The target was an EthD domain-containing protein from Diaporthales.

Target sequence: MASTTSHVTVLYPNKEGYKFDMDYYLKKHMPLVQDKWGSFGLKQYYVTDLRGEDQPYTVTCTLVWEGGLEGFAKGVEAAGAEVMGDVSNFSSEQPLLIKGSVVGTMN

Starting binder, a nanobody numbered sequentially along its chain: QVQLVESGGGLVQSGDSLRLSCTASGRISSGFYLGWYRQAPGKRRELVADIRKKGKINYADSVKGRFTISRDNTKDTVYLQMNSLKPEDTAVYYCNAFDVEYFINYWGKGTQVTVSS

Computed backbone of the complex, before any changes:
């Protein structure tokens, strides 16, 4: 199939006065995410630092899911509350989540 | 949109019991998980117990057999019965509603539980 891979991208808004603890995010939060969701098809993630520019978001994380979004849905059911509950430990802002299937890659 | 108010915290001795209550107001759907988290000084906020879809109950290993979560179906109220309390249970306890459909947490302001030896 052209794509059984899906992305879930987590976006942290750029609001005046925001706080974001990147060290906690990389050293504590993302290992928690991998621990809880790795067995459901989470194969890779990319954390992108957007700070220092006047952009609508400060940090994003793209989660790469093998086998489509079914694994993500199962992961959310199993541990979504725990993962999203950890957000208060590093971000003043509630993130947005967007998701979709990968329909094209470089040949 | 959802407001959560906790009560029942306090100072108790090791071995004692406490019962926490959380009353929800606003729009609570059947898709929400309802539960309790706790946070000790210098530690992560951690799940204690929640009630998930179809009434499935989940407990942290450290509280299994000692804590019981329940819900009053005629009220938007969730309870945490805490028996055989230990000093390591000392924390601020937060009521939580998690909207699984939209990935949104709602938190109460927390209630302090302190267990002296």
């Amino acid at each position: 199939m052209a794509s059984t891979t899906s992305h879930v991208t987590v976006l942290y808004p750029n609001k005046e006065g925001y706080k974001f603890d990147m060290d906690y995010y990389l050293k504590k939060h993302m290992p928690l995410v991998q621990d809880k969701w790795g067995s459901f098809g989470l194969k890779q993630y990319y954390v992108t630092d957007l700070r220092g520019e006047d952009q609508p978001y400060t940090v994003t994380c793209t989660l790469v899911w093998e086998g489509g979004l079914e694994g993500f849905a199962k992961g959310v059911e199993a541990a979504g509350a725990e993962v999203m509950g950890d957000v208060s430990n590093f971000s003043s802002e509630q993130p947005l989540l967007i998701k979709g299937s990968v329909v094209g890659t470089m040949n | 949109q959802v407001q959560l108010v906790e009560s029942g915290g306090g100072l108790v001795q090791s071995g004692d019991s406490l019962r926490l209550s959380c009353t929800a107001s606003g729009r609570i759907s059947s898709g929400f998980y309802l539960g309790w988290y706790r946070q000790a000084p210098g530690k992560r906020r951690e799940l204690v117990a929640d009630i998930r879809k179809k009434g499935k109950i989940n407990y942290a290993d450290s509280v299994k057999g000692r804590f019981t979560i329940s819900r009053d179906n005629t009220k938007d109220t969730v309870y945490l019965q805490m028996n055989s309390l230990k000093p390591e249970d000392t924390a601020v306890y937060y009521c939580n509603a998690f909207d699984v459909e939209y990935f949104i947490n709602y938190w109460g302001k927390g209630t302090q539980v302190t267990v002296s030896s």

All structures and outcomes here were predicted by computation, and none was tested experimentally.

## Trial 1: positions 33 and 98

On the matter of Y to R at position 33 together with F to V at position 98, predicted binding suffered, and the starting design was kept. The binder's Y33 had lain against target A81 and hydrogen-bonded to the backbone of E77, while its F98 had covered target G80, A81 and M84. The variant could not be placed reliably, so its contacts were unknown and neither substitution could be singled out.

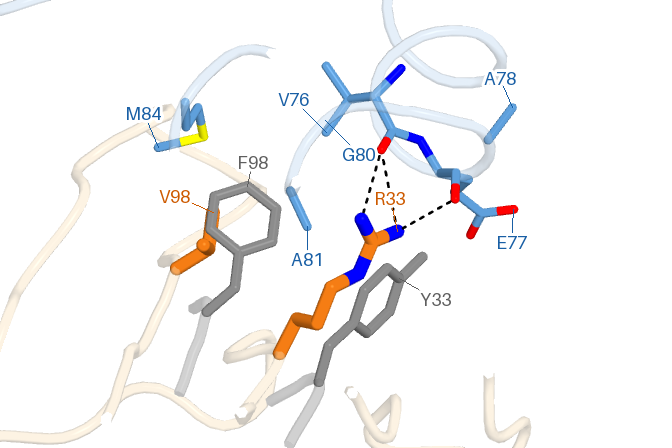
Y to R at position 33 and F to V at position 98, with old side chains in gray, new ones in orange and target residues, including E77, A81 and M84, in blue. Throughout, dashed lines are the polar contacts of just the one model drawn; a bond that most other predictions lack is treated as absent in the text.

## Trial 2: positions 98 and 103

The predicted effect of F to E at position 98 with F to Y at position 103 was weaker binding. The binder's F103 had rested on target F72, V76 and L97, a nonpolar surface like that under F98. No dependable arrangement emerged for the variant. Burying a carboxylate or hydroxyl without a partner is costly, so either substitution may have contributed, and both were dropped.

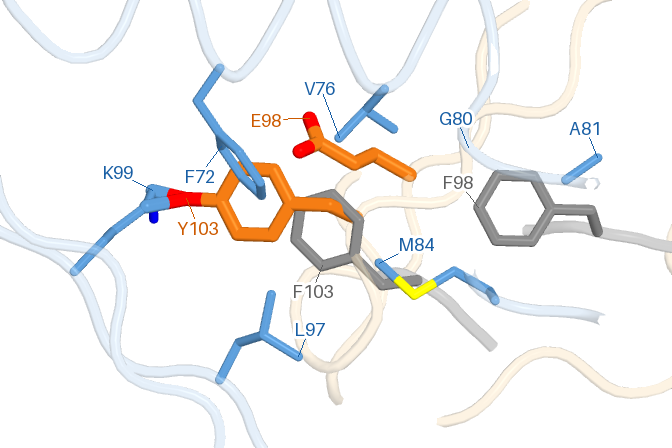
F to E at position 98 and F to Y at position 103, with target F72, V76, A81, M84 and L97.

## Trial 3: position 33

The variant with Y to N at position 33 was predicted to bind less strongly and was set aside. Its position on the target was uncertain. Asparagine can form hydrogen bonds, but it is short and polar, and presumably could not replace the ring that had lain on target A81.

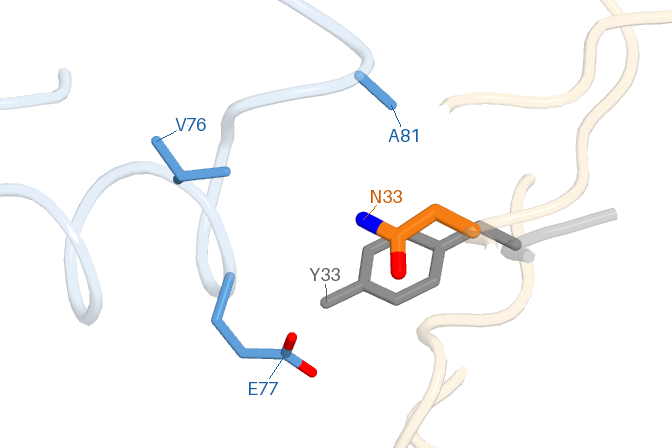
Y to N at position 33, with target V76, E77 and A81.

## Trial 4: positions 33 and 100

The computed verdict on Y to F at position 33 with V to S at position 100 was improved binding, making this the best design so far. Lacking the hydroxyl, binder F33 gave up the hydrogen bond to the backbone of target E77 and packed against both E77 and A81. Position 100 only grazed target V76 before and after, and binder R44 lost its hydrogen bond to target Y24. The ring therefore seemed more useful than the hydroxyl, although the gain could not be assigned to either substitution alone.

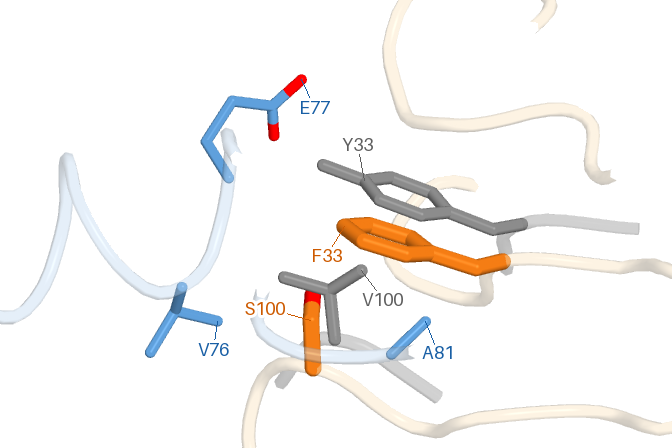
Y to F at position 33 and V to S at position 100, with target V76, E77 and A81.

## Trial 5: position 105

With N to V at position 105, predicted binding improved, and the substitution was carried forward. Valine lost the asparagine's hydrogen bond to the backbone of target M84, but still packed against that residue and kept its own backbone bond to target Q94. Binder F98 also gained contact with target V76. A nonpolar neighbor may have suited the methionine better than a small polar amide.

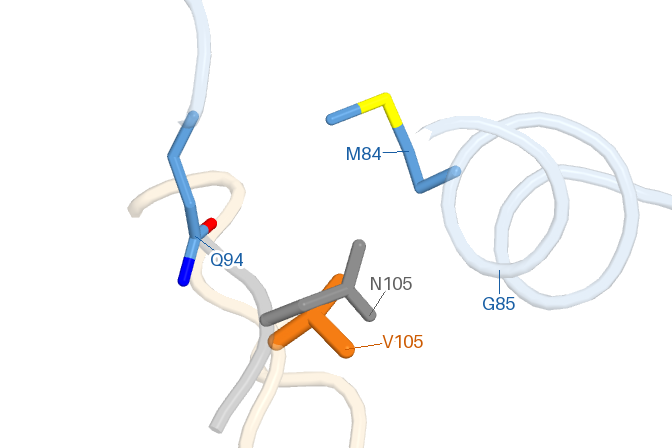
N to V at position 105, with target M84, G85 and Q94.

## Trial 6: position 105

The expected effect of V to H at position 105 was much weaker binding, so valine stayed. Whereas valine had sat against target M84 and bonded through its backbone to Q94, the histidine variant had no trustworthy placement. Its polar ring may have been a poor partner for methionine, but there were no contacts to confirm this.

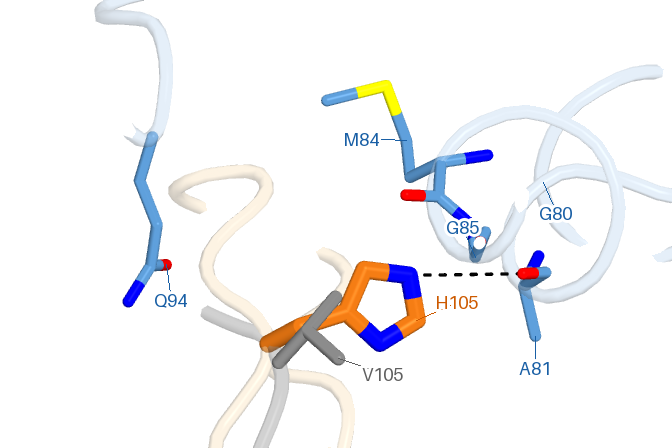
V to H at position 105, with target M84, G85 and Q94.

## Trial 7: positions 53 and 103

The variant combining K to Y at position 53 with F to M at position 103 bound less strongly in the prediction and was not kept. Binder K53 had brushed target E77, and tyrosine found no lasting contact. M103 retained target V76 and L97 but traded F72 for M84, while binder R44 came away from target N89. Losing the contact between two aromatic rings was a plausible cost, though it could not be separated from the change at position 53.

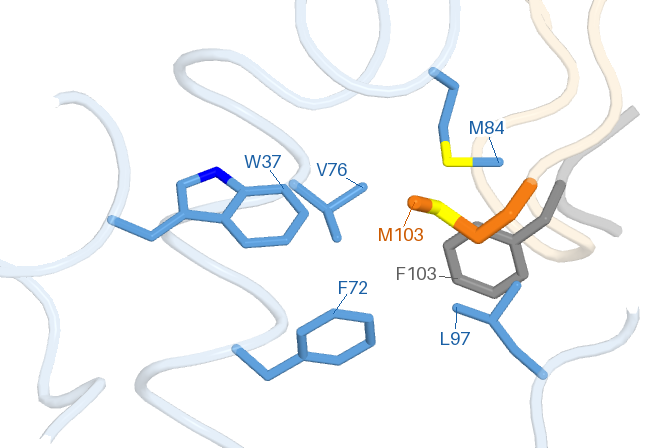
F to M at position 103, with target F72, V76, M84 and L97.

## Trial 8: position 105

The verdict on V to I at position 105 was reduced predicted binding, and valine was again retained. Isoleucine reproduced both the packing on target M84 and the backbone hydrogen bond to Q94. The contacts thus did not explain the difference between these closely related side chains.

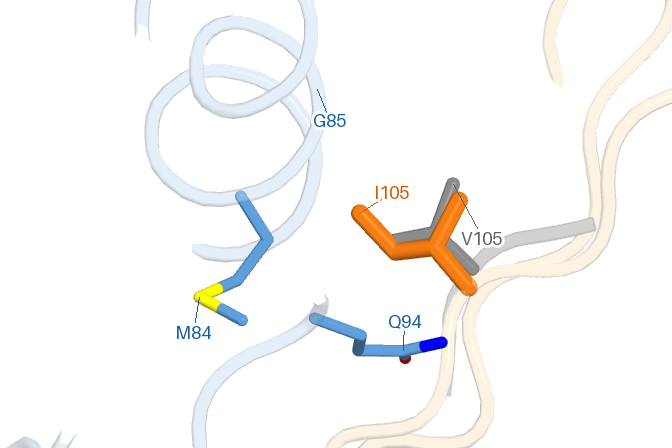
V to I at position 105, with target M84, G85 and Q94.

## Trial 9: position 54

As for K to N at position 54, modelled binding was essentially unaffected, and the best design so far stood. Lysine had leaned on target E77, which asparagine scarcely reached. Binder R52 picked up packing against the same glutamate, perhaps making up for the loss.

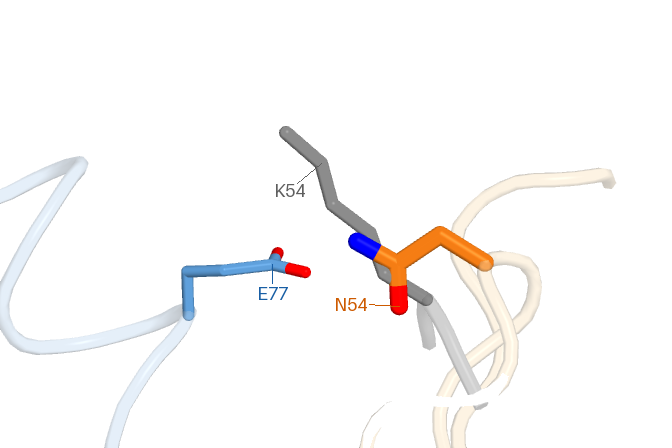
K to N at position 54, with target E77.

## Trial 10: positions 33 and 98

The predicted effect of F to V at position 33 with F to Y at position 98 was far weaker binding, and neither was adopted. The smaller V33 still reached target A81 but no longer E77. Y98 remained over target G80, A81 and M84 but lost V76. Each position had given up some packing, so either could have been responsible.

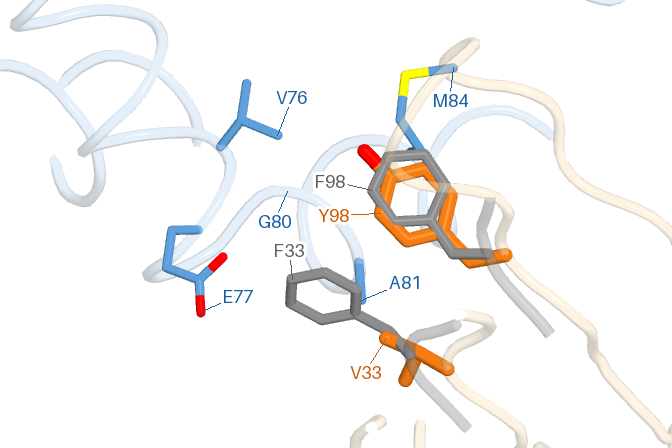
F to V at position 33 and F to Y at position 98, with target V76, E77, G80, A81 and M84.

## Trial 11: position 33

The variant with F to L at position 33 was expected to bind much less strongly and was discarded. Like valine, leucine kept target A81 and lost E77. Nonpolar character alone was apparently insufficient, and a broad, flat ring seemed necessary to span these two residues, one helical turn apart.

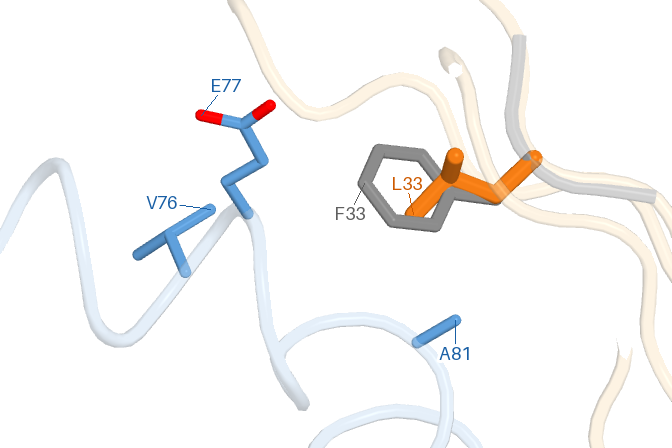
F to L at position 33, with target V76, E77 and A81.

## Trial 12: position 98

The computed verdict on F to Y at position 98, now made alone, was sharply reduced binding, so phenylalanine remained. It had covered target V76, G80, A81 and M84, whereas the variant could not be positioned with confidence. Glycine and alanine let a ring approach a helix closely, and such a fit may have left neither room nor a partner for an added hydroxyl.

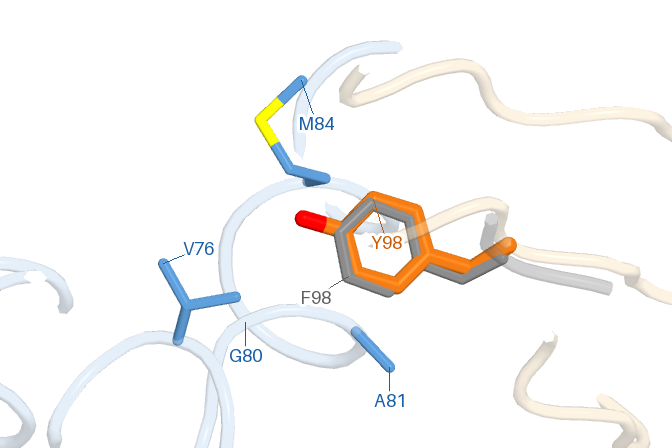
F to Y at position 98, with target V76, G80, A81 and M84.

## Trial 13: position 105

On the matter of V to Y at position 105, predicted binding improved, and this became the best design so far. Tyrosine preserved the contact with target M84 and the backbone bond to Q94, and added packing against Q94 and P95 in a target loop. Its large ring may have bridged helix and loop in a way that the smaller residues tried here could not.

Other contacts shifted too. Binder R52 packed on target E77, binder N96 met target M84, and the backbone of binder E101 hydrogen-bonded to target K99. Binder F103 left target F72 and V76, and now lay on M84 and L97.

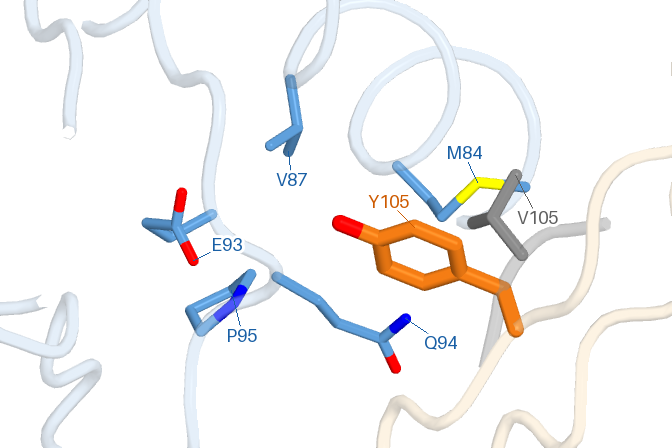
V to Y at position 105, with target M84, Q94 and P95.

## Trial 14: position 103

The expected effect of F to M at position 103, this time on its own, was much weaker binding, and it was not retained. Phenylalanine had rested on target M84 and L97, but the variant gave no reliable structure for comparison. Since both side chains are nonpolar, the result suggested that the rigid aromatic shape mattered, consistent with trial 7.

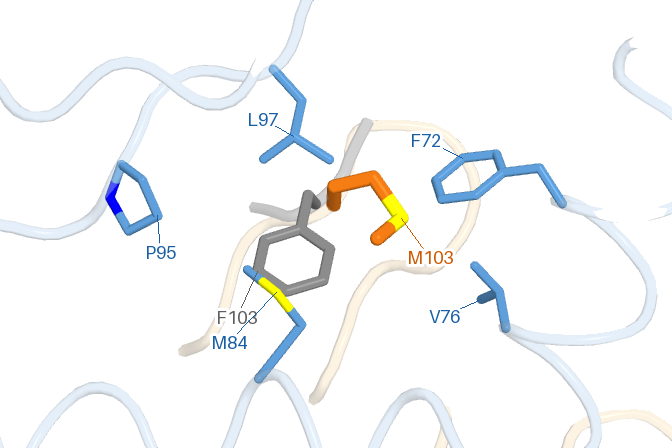
F to M at position 103, with target F72, V76, M84 and L97.

## Trial 15: positions 54 and 104

The variant carrying K to E at position 54 and I to L at position 104 was predicted to bind far less strongly and was dropped. Where lysine had lightly touched target E77, glutamate brought a second negative charge close to it. Position 104 only skimmed target Q94 with either side chain.

Elsewhere, binder R52 gained a salt bridge to target E77 and binder F103 regained target F72 and V76, but binder F33, N96 and E101 lost interactions with target E77, M84 and K99, respectively. Charge repulsion was a reasonable explanation, given that neutral asparagine had been tolerated at position 54, but its effect was not isolated.

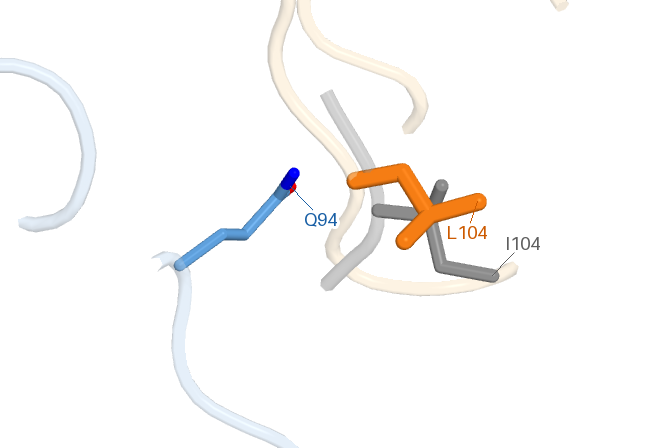
I to L at position 104, with target Q94.

## Trial 16: positions 56 and 105

The verdict on K to R at position 56 with Y to V at position 105 was greatly reduced predicted binding, and neither was kept. Position 56 made no stable contact in either form. Valine held on to target M84 and the backbone bond to Q94, but lost the packing on Q94 and P95.

Binder N96 and F103 also left target M84, and binder E101 lost its backbone bond to target K99, although F103 returned to target F72 and V76 and binder W107 reached target S88. In light of trial 13, removing the tyrosine probably contributed, though a role for the arginine could not be excluded.

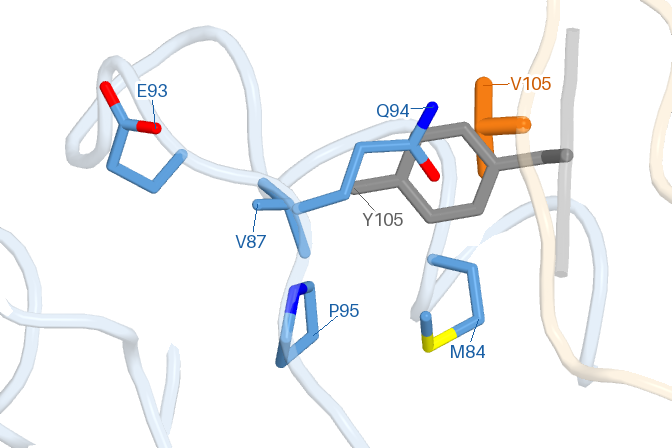
Y to V at position 105, with target M84, Q94 and P95.

## The resulting design

The best design overall came from trial 13 and carried Y to F at position 33, V to S at position 100 and N to Y at position 105. It was predicted to bind far better than the starting nanobody, with moderate confidence in the modelled interface.

Its sequence: QVQLVESGGGLVQSGDSLRLSCTASGRISSGFFLGWYRQAPGKRRELVADIRKKGKINYADSVKGRFTISRDNTKDTVYLQMNSLKPEDTAVYYCNAFDSEYFIYYWGKGTQVTVSS

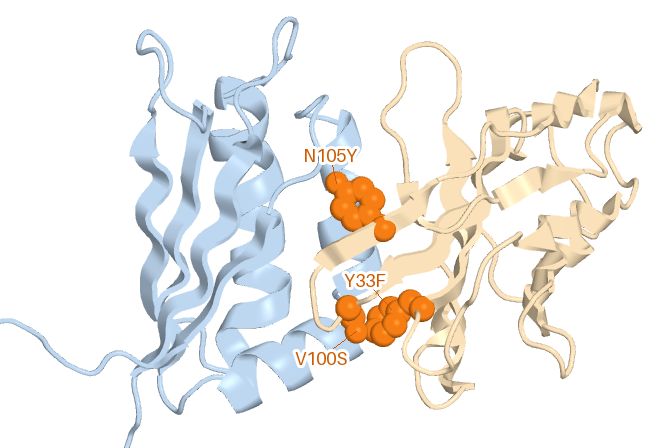
The whole complex, with the target in pale blue, the binder in pale orange and the side chains that differ from the start as orange spheres.

## What the target favored

The predictions favored aromatic side chains laid along the target's helical surface from V76 to M84 and extending to Q94, P95 and L97. Binder F33 spanned target E77 and A81, F98 covered the patch around G80, F103 joined M84 to L97, and Y105 reached from M84 to the loop. Around them, binder Y37 and R52 hydrogen-bonded to the target backbone and binder E101 formed a salt bridge with target K99, although these positions were never varied.

The choice of ring was specific, with phenylalanine favored at positions 33, 98 and 103 and tyrosine at 105. The predictions argued against smaller or nonaromatic residues at 33, an added hydroxyl at 98, methionine at 103, and histidine or isoleucine at 105. Less certainly, they favored a positive or neutral side chain at position 54, avoiding a negative charge beside target E77.